The binder covers a largely helical surface of FlhD, a flagellar transcriptional regulator from Burkholderia mallei. One stretch of this surface presents methionine, phenylalanine and arginine, and another sets two histidines among alanines and larger aliphatic residues. The binder is a helical miniprotein of 90 residues. Every verdict on its binding comes from assessing the interface of a predicted structure, so structures and outcomes alike are computed rather than measured.

The target sequence is: MSATSEMLAEINEVNLSYLLLAQRLLREDKAMGMFRMGISEELADVLVNLTLAQTVKLAASNQMLCRFRFDDHALLSSLADKGRSSAVSHAHSAILMAGQPVESLR

The starting binder sequence is: SKQKKTAKKLKKKIKKAKSAGELEDAMKEFQQFLLDNVDDEKEYKEYVEDWLEAVEDVIKDREKSGDDDKKFGQLALYYKAQAKVILEIL

Co-folded model of the target and the binder:
């Protein structure tokens, strides 16, 4: 068993867990699931309606399906800064991570 | 205080929103107020609780009036979810 085959299997496992979690969050509370996942309503509607067979197929794509929610290196560095973070700083980050709620809801 | 008067005005603006656009504009103002002015954890929590209350009132008023504007309803639910996540942090 090659190291490459092991890494592809790990990607598949992460993708499957990601998709199943997304479906569970969205089915429990669509608006909350969308916020926690950082996804649009259009994508949320697609994800929640995938059958198990479609979900398994999609998970086996050899590429990571999830992406980092934000591109801002300064925000990412701020979140990693132990001992300087406060609840207020994390609350500000949650507002900024939401970014453009109306566009997310297109 | 002036800060509390501003927050009360912005909370009212959220409660009175009648469309997705009005709700978005009011919410952007409220969020910017929090980002610019609020450094105290207890005050932050109180303001976000006011945000949650205002959005819940919007949702209730839409249900009572039978409002069928899907974008307005979805946006209100999204801002409610956001408030709840922030309160988990605080």

The first step makes the mutations A81F, K84F and L90F, and compared with the starting design the variant is predicted to bind equally well. The binder's Phe81 adds target Phe35 to the contacts that alanine made with Ala31 and Met32, while the other two rings keep their predecessors' partners. The added aromatic bulk apparently finds little new surface, and the starting design is retained.

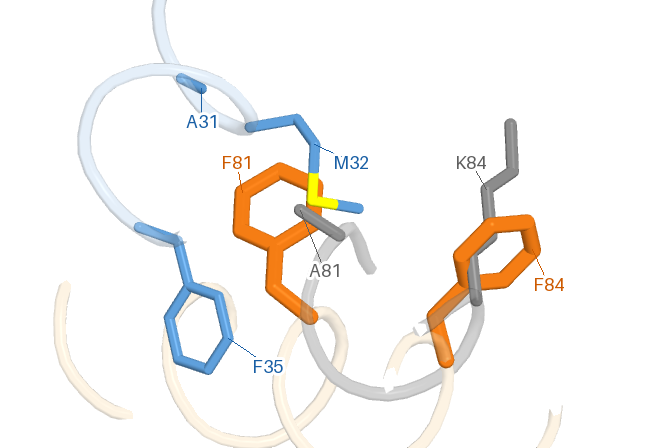
A81F and K84F near target Ala31, Met32 and Phe35, with old side chains in gray, new ones in orange and target residues in blue. Only one of the repeated predictions is pictured each time, with dashes for its possible hydrogen bonds; the text counts only contacts that most of the models share.

The L34V, Y44F and V85L form is predicted to perform far worse against the target than the starting design. Originally, binder Leu34 touches target Ile95, binder Tyr44 hydrogen-bonds to target His92, and binder Val85 rests on target Met32 and Phe35. The variant cannot be placed reliably, so its contacts are unknown, although phenylalanine lacks the hydroxyl that presumably makes that hydrogen bond.

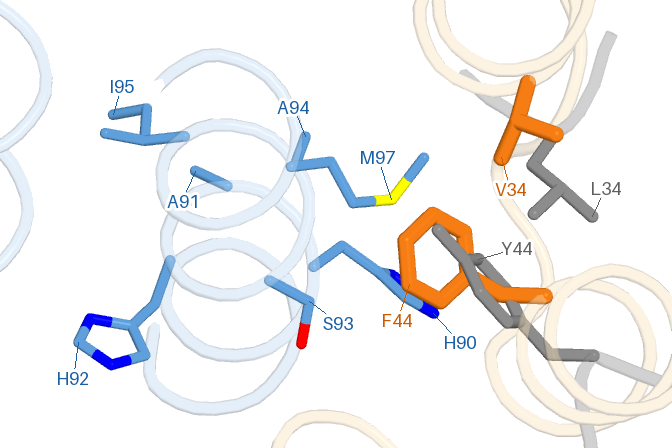
Y44F and L34V beside target Ala91, His92 and Ile95.

Should the binder carry Y78L and Y79I, its affinity is expected to hold steady. Binder Tyr78 lies against target Phe35 and Leu105, whereas leucine meets Ala31, Met34 and Pro101, and position 79 has no consistent contact in either form. One set of nonpolar contacts seems to replace another, and the mutations are not kept.

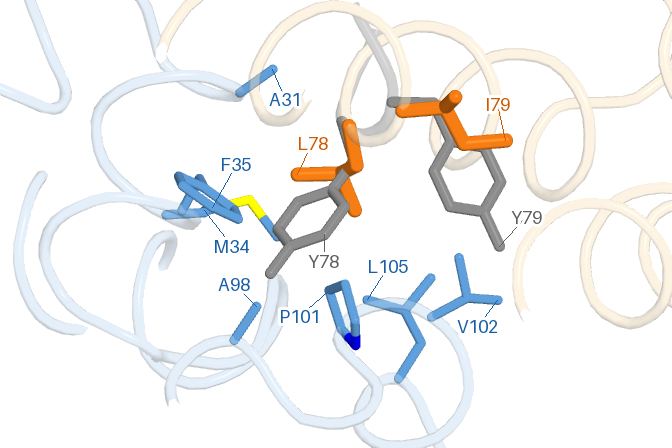
Y78L and Y79I with target Ala31, Met34, Phe35, Pro101 and Leu105.

Setting E24D, D40E and Y78K against the starting design gives a predicted tie, so that design stands. The two acidic positions are at most marginal to the interface. Lysine gives up the tyrosine's contacts with target Phe35 and Leu105, while binder Gln82 picks up target Ala98, which suggests that the ring at position 78 is dispensable here.

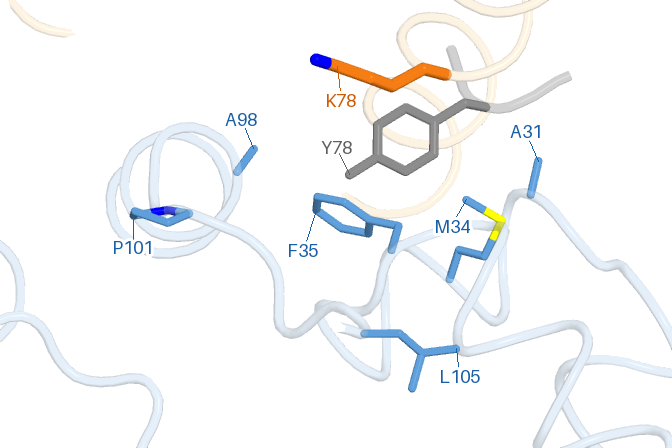
Y78K near target Phe35, Ala98 and Leu105.

The combination Q31E, L35M and A81N is predicted to be a better binder and becomes the best design so far. Binder Met35 keeps leucine's contacts with target His92 and Ile95 and extends to Leu96, as suits a longer, flexible nonpolar chain. Binder Glu31 stays on target Ile95, and binder Asn81 exchanges target Ala31 for Phe35 while keeping Met32. The binder's Tyr78 also gains a hydrogen bond to the backbone of target Ala98. No single mutation can be credited.

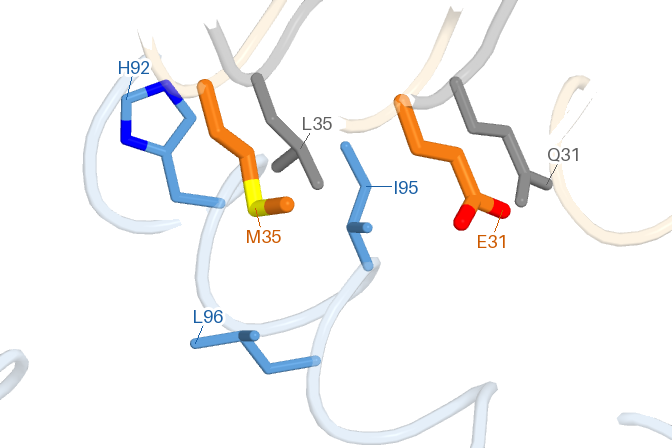
L35M and Q31E beside target His92, Ile95 and Leu96.

Versus the best design so far, the V38Y and K70E variant is predicted to be the weaker binder and is set aside. Binder Val38 only grazes target Val88, whereas tyrosine spreads over Arg84, Val88, Ser89 and His92. However, binder Tyr44 loses target Val88, and position 70 loses its faint contact with target Glu41. Reversing a charge near that acidic residue may outweigh the added packing.

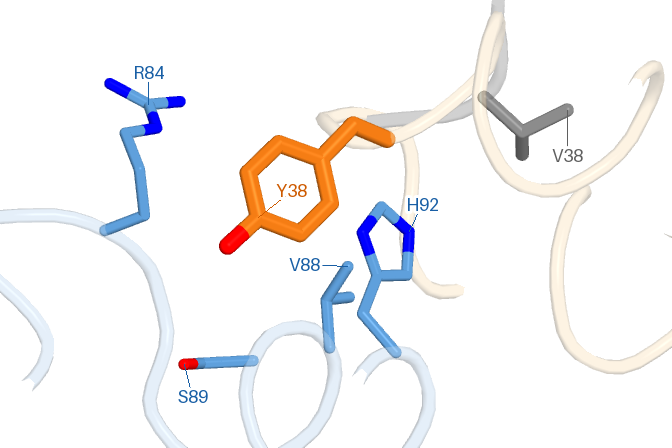
V38Y with target Arg84, Val88, Ser89 and His92.

Against the target, the E31F, M35Q and N81K form is computed to perform far worse than the best design so far. No trustworthy complex emerges to explain this. Plausibly, glutamine is too polar for methionine's place on target Ile95 and Leu96, and lysine brings an unwelcome charge to target Met32 and Phe35.

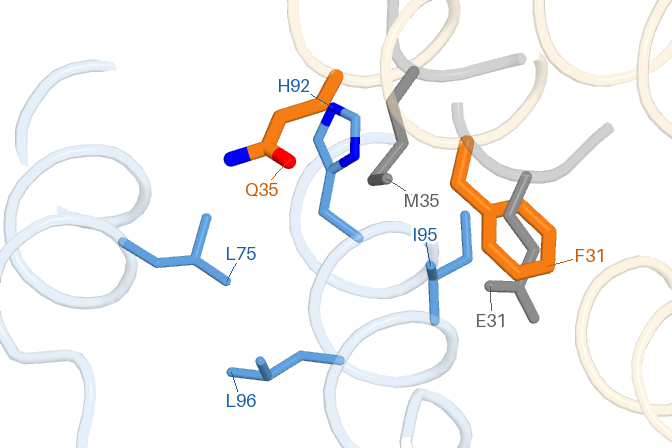
M35Q and E31F near target His92, Ile95 and Leu96.

If the binder carries M35Y and V85L, its predicted affinity falls sharply. The binding geometry is again unresolved. Both mutations enlarge side chains that already touch the target, at His92, Ile95 and Leu96 in one case and Met32 and Phe35 in the other, so crowding is a possible cause.

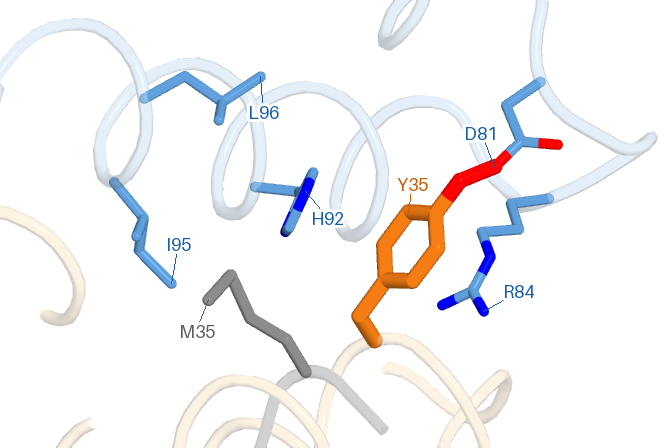
M35Y with target Arg84, His92, Ile95 and Leu96.

When N81V, Q82W and K84I are compared with the best design so far, the predicted advantage lies with the existing design. Binder Val81 adds target Ala31, and binder Ile84 stays on target Met32. Tryptophan keeps glutamine's contact with target Phe35 but trades Ala98 for Ile95, which binder Ile86 no longer touches. Binder Met35 also loses target Leu96, so the large ring may be disturbing the surrounding packing.

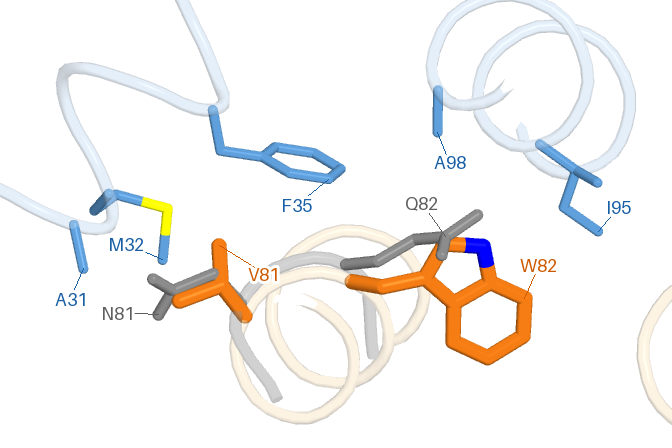
N81V and Q82W among target Ala31, Met32, Phe35, Ile95 and Ala98.

The set E31Q, E43A and Q74S probably gives a worse binder, although the prediction is uncertain, and it is not kept. Binder position 31 touches target Ile95 as either acid or amide, and position 43 makes no steady contact. The clearest loss is the hydrogen bond from binder Gln74 to target Glu41, for which serine is presumably too short.

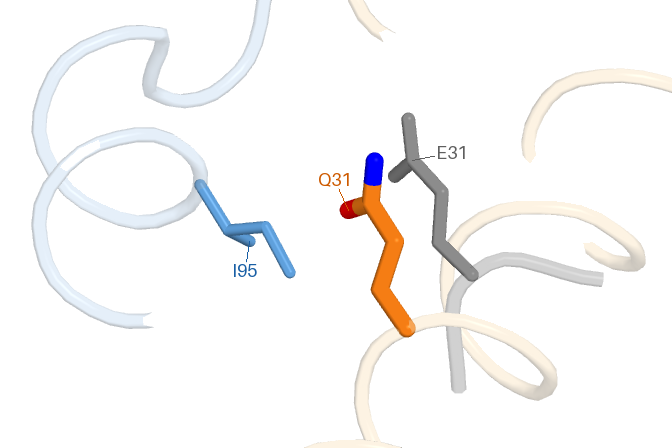
E31Q beside target Ile95.

Relative to the best design so far, the V38Y and Q82L variant is predicted to be the stronger binder, and both mutations are carried forward. Binder Leu82 adds target Ala94 to glutamine's contacts with Phe35 and Ala98, placing a nonpolar side chain in nonpolar surroundings. Binder Tyr38 covers target Arg84, Val88 and His92, well beyond valine's reach. Since V38Y fared worse alongside K70E, its partner mutation appears to matter. The gain comes despite loss of the bond from binder Gln74 to target Glu41, which therefore seems inessential.

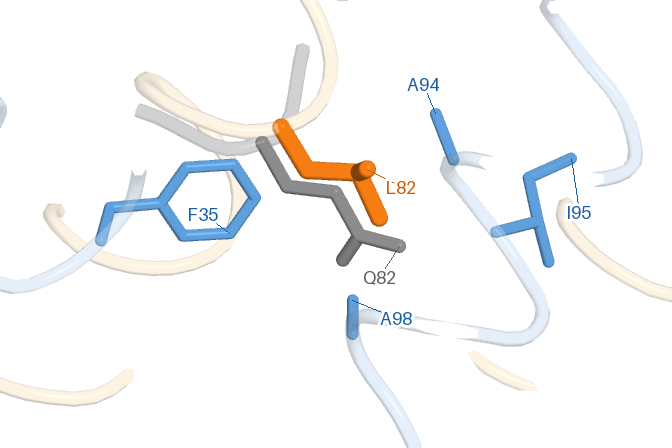
Q82L with target Phe35, Ala94, Ile95 and Ala98.

The L34F and M35K form is modelled as performing far worse than this new best design. Binder Phe34 keeps leucine's contacts, including a backbone hydrogen bond to target His92, and adds target Ala91. Binder Lys35 gains a backbone hydrogen bond to target Arg84 but abandons Ile95 and Leu96. The likeliest reading is that a charged side chain cannot replace methionine on this hydrophobic patch.

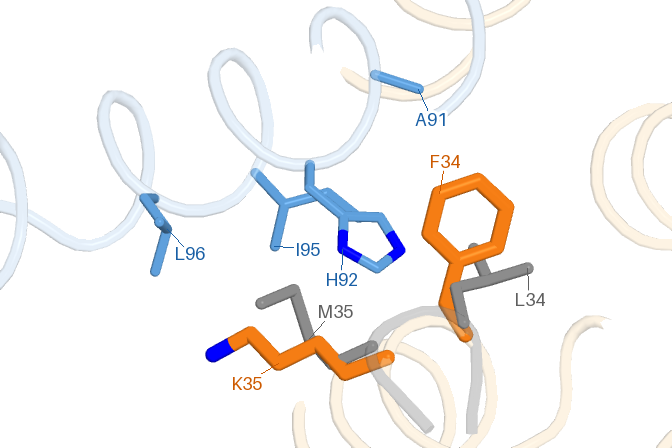
M35K and L34F near target Ala91, His92, Ile95 and Leu96.

Should the binder carry A26V, Y78R and I89A, its affinity is expected to rise, and this variant becomes the best design so far. Like tyrosine, binder Arg78 lies on target Phe35 and hydrogen-bonds to the backbone of Ala98, a dual role suited to its long stem and polar tip. Binder Ala89 keeps target His90 but releases Ala87, while binder Ile86 regains target Ala91, perhaps because the helix settles closer. Binder Val26 has no steady target contact, and the contacts explain the gain only in part.

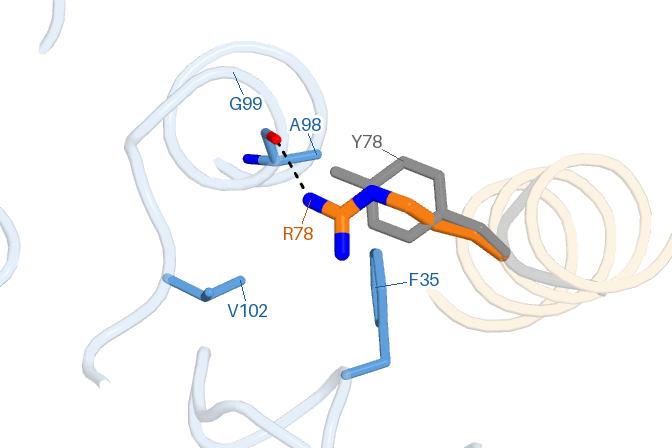
Y78R beside target Phe35, Ala98, Gly99 and Val102.

Between the R78V and N81S variant and the best design so far, the prediction favors the latter. Both smaller side chains keep their packing partners, but valine cannot supply arginine's hydrogen bond to target Ala98, and binder Leu77 leaves target Ala31. That bond may matter in this design, although the starting design tolerated leucine and lysine at position 78.

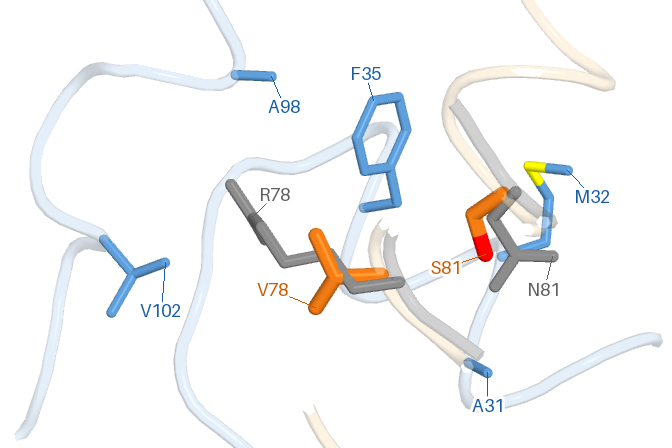
N81S and R78V with target Ala31, Met32, Phe35 and Ala98.

Together, E31I, N81F and A89V give a predicted binder that is far worse than the best design so far. Binder Phe81 adds target Ala31, and binder Val89 adds target Ala91. Binder Ile31 stays on target Ile95, but the binder's Leu34 and Met35 both lose that residue, and the backbone bond to target His92 disappears. The extra hydrophobic bulk may unseat the binder's second helix.

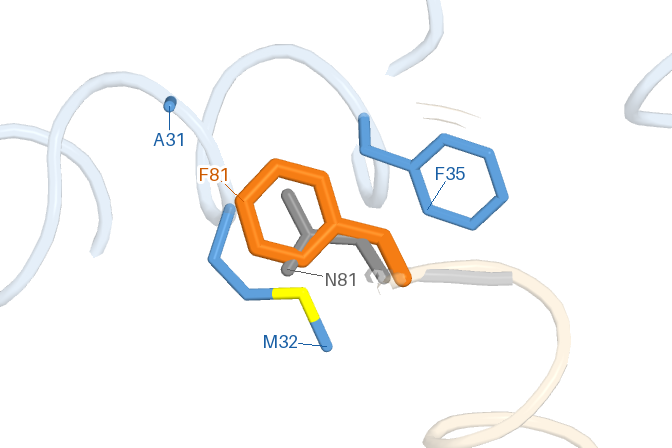
N81F near target Ala31, Met32 and Phe35.

Versus the best design so far, the Y38F, E41Y and L82I variant is predicted to be much the weaker binder. Phenylalanine retains only target Arg84 from tyrosine's footprint, binder Tyr41 lacks glutamate's hydrogen bond to target Ser85, and the β-branched isoleucine loses target Ala94. The bonds from binder Leu34 and Tyr44 to target His92 also vanish, suggesting a broad loss of fit that cannot be assigned to one mutation.

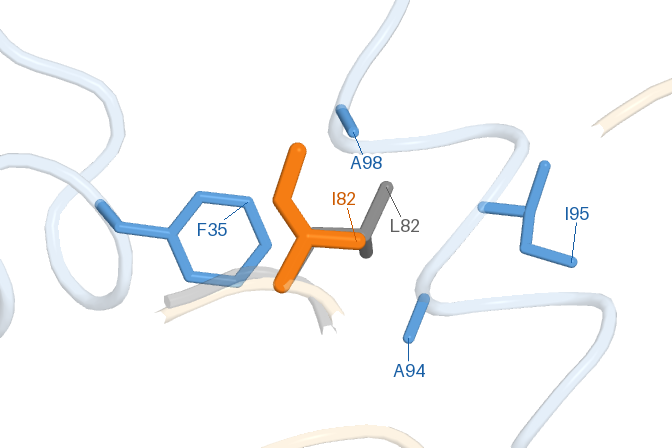
L82I among target Phe35, Ala94, Ile95 and Ala98.

Against the target, the E88W and A89D form is predicted to perform far worse than the best design so far. Tryptophan rests on target Met32 in place of binder Glu88's salt bridge to target Arg36. Binder Asp89 takes over that bridge but leaves target His90, and binder Arg78 slips off target Phe35. Moving the acid along by one residue apparently preserves the ion pair at the expense of packing.

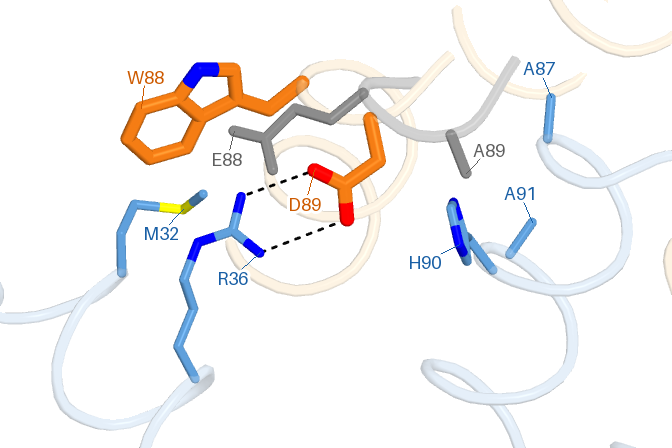
A89D and E88W with target Met32, Arg36 and His90.

The best design overall carries A26V, Q31E, L35M, V38Y, Y78R, A81N, Q82L and I89A, and it is predicted to bind far better than the starting design, with a confidently modelled interface.

Its sequence is: SKQKKTAKKLKKKIKKAKSAGELEDVMKEFEQFLMDNYDDEKEYKEYVEDWLEAVEDVIKDREKSGDDDKKFGQLALRYKNLAKVILEAL

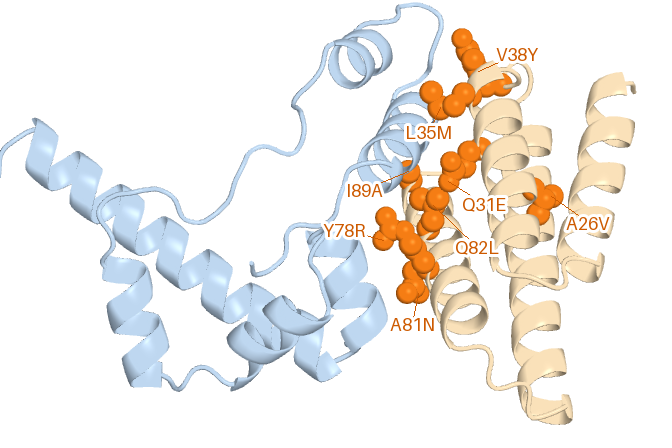
The final complex, with the target in pale blue, the binder in pale orange and side chains that differ from the start as orange spheres.

The predictions favor a binder that covers two nonpolar patches with moderately sized side chains, although mutations were always combined and each positional preference is an inference. On target Ile95 and Leu96, they favor the binder's aliphatic Leu34 and flexible Met35, with Glu31 alongside. Around target Met32, Phe35, Ala94 and Ala98, they favor the binder's Asn81, Leu82 and Val85, while a small residue at binder position 89 suits target His90.

Polar contacts complete the favored interface. Binder Tyr38 lies over target Val88 and His92, and the binder's Glu41, Tyr44, Arg78 and Glu88 bond respectively to the target's Ser85, His92, Ala98 backbone and Arg36. The predictions disfavor variants with polar, charged or aromatic residues at binder position 35, tryptophan or isoleucine at 82, leucine at 85, or the acid shifted from 88 to 89. They give little support to adding hydrophobic bulk where it costs existing contacts.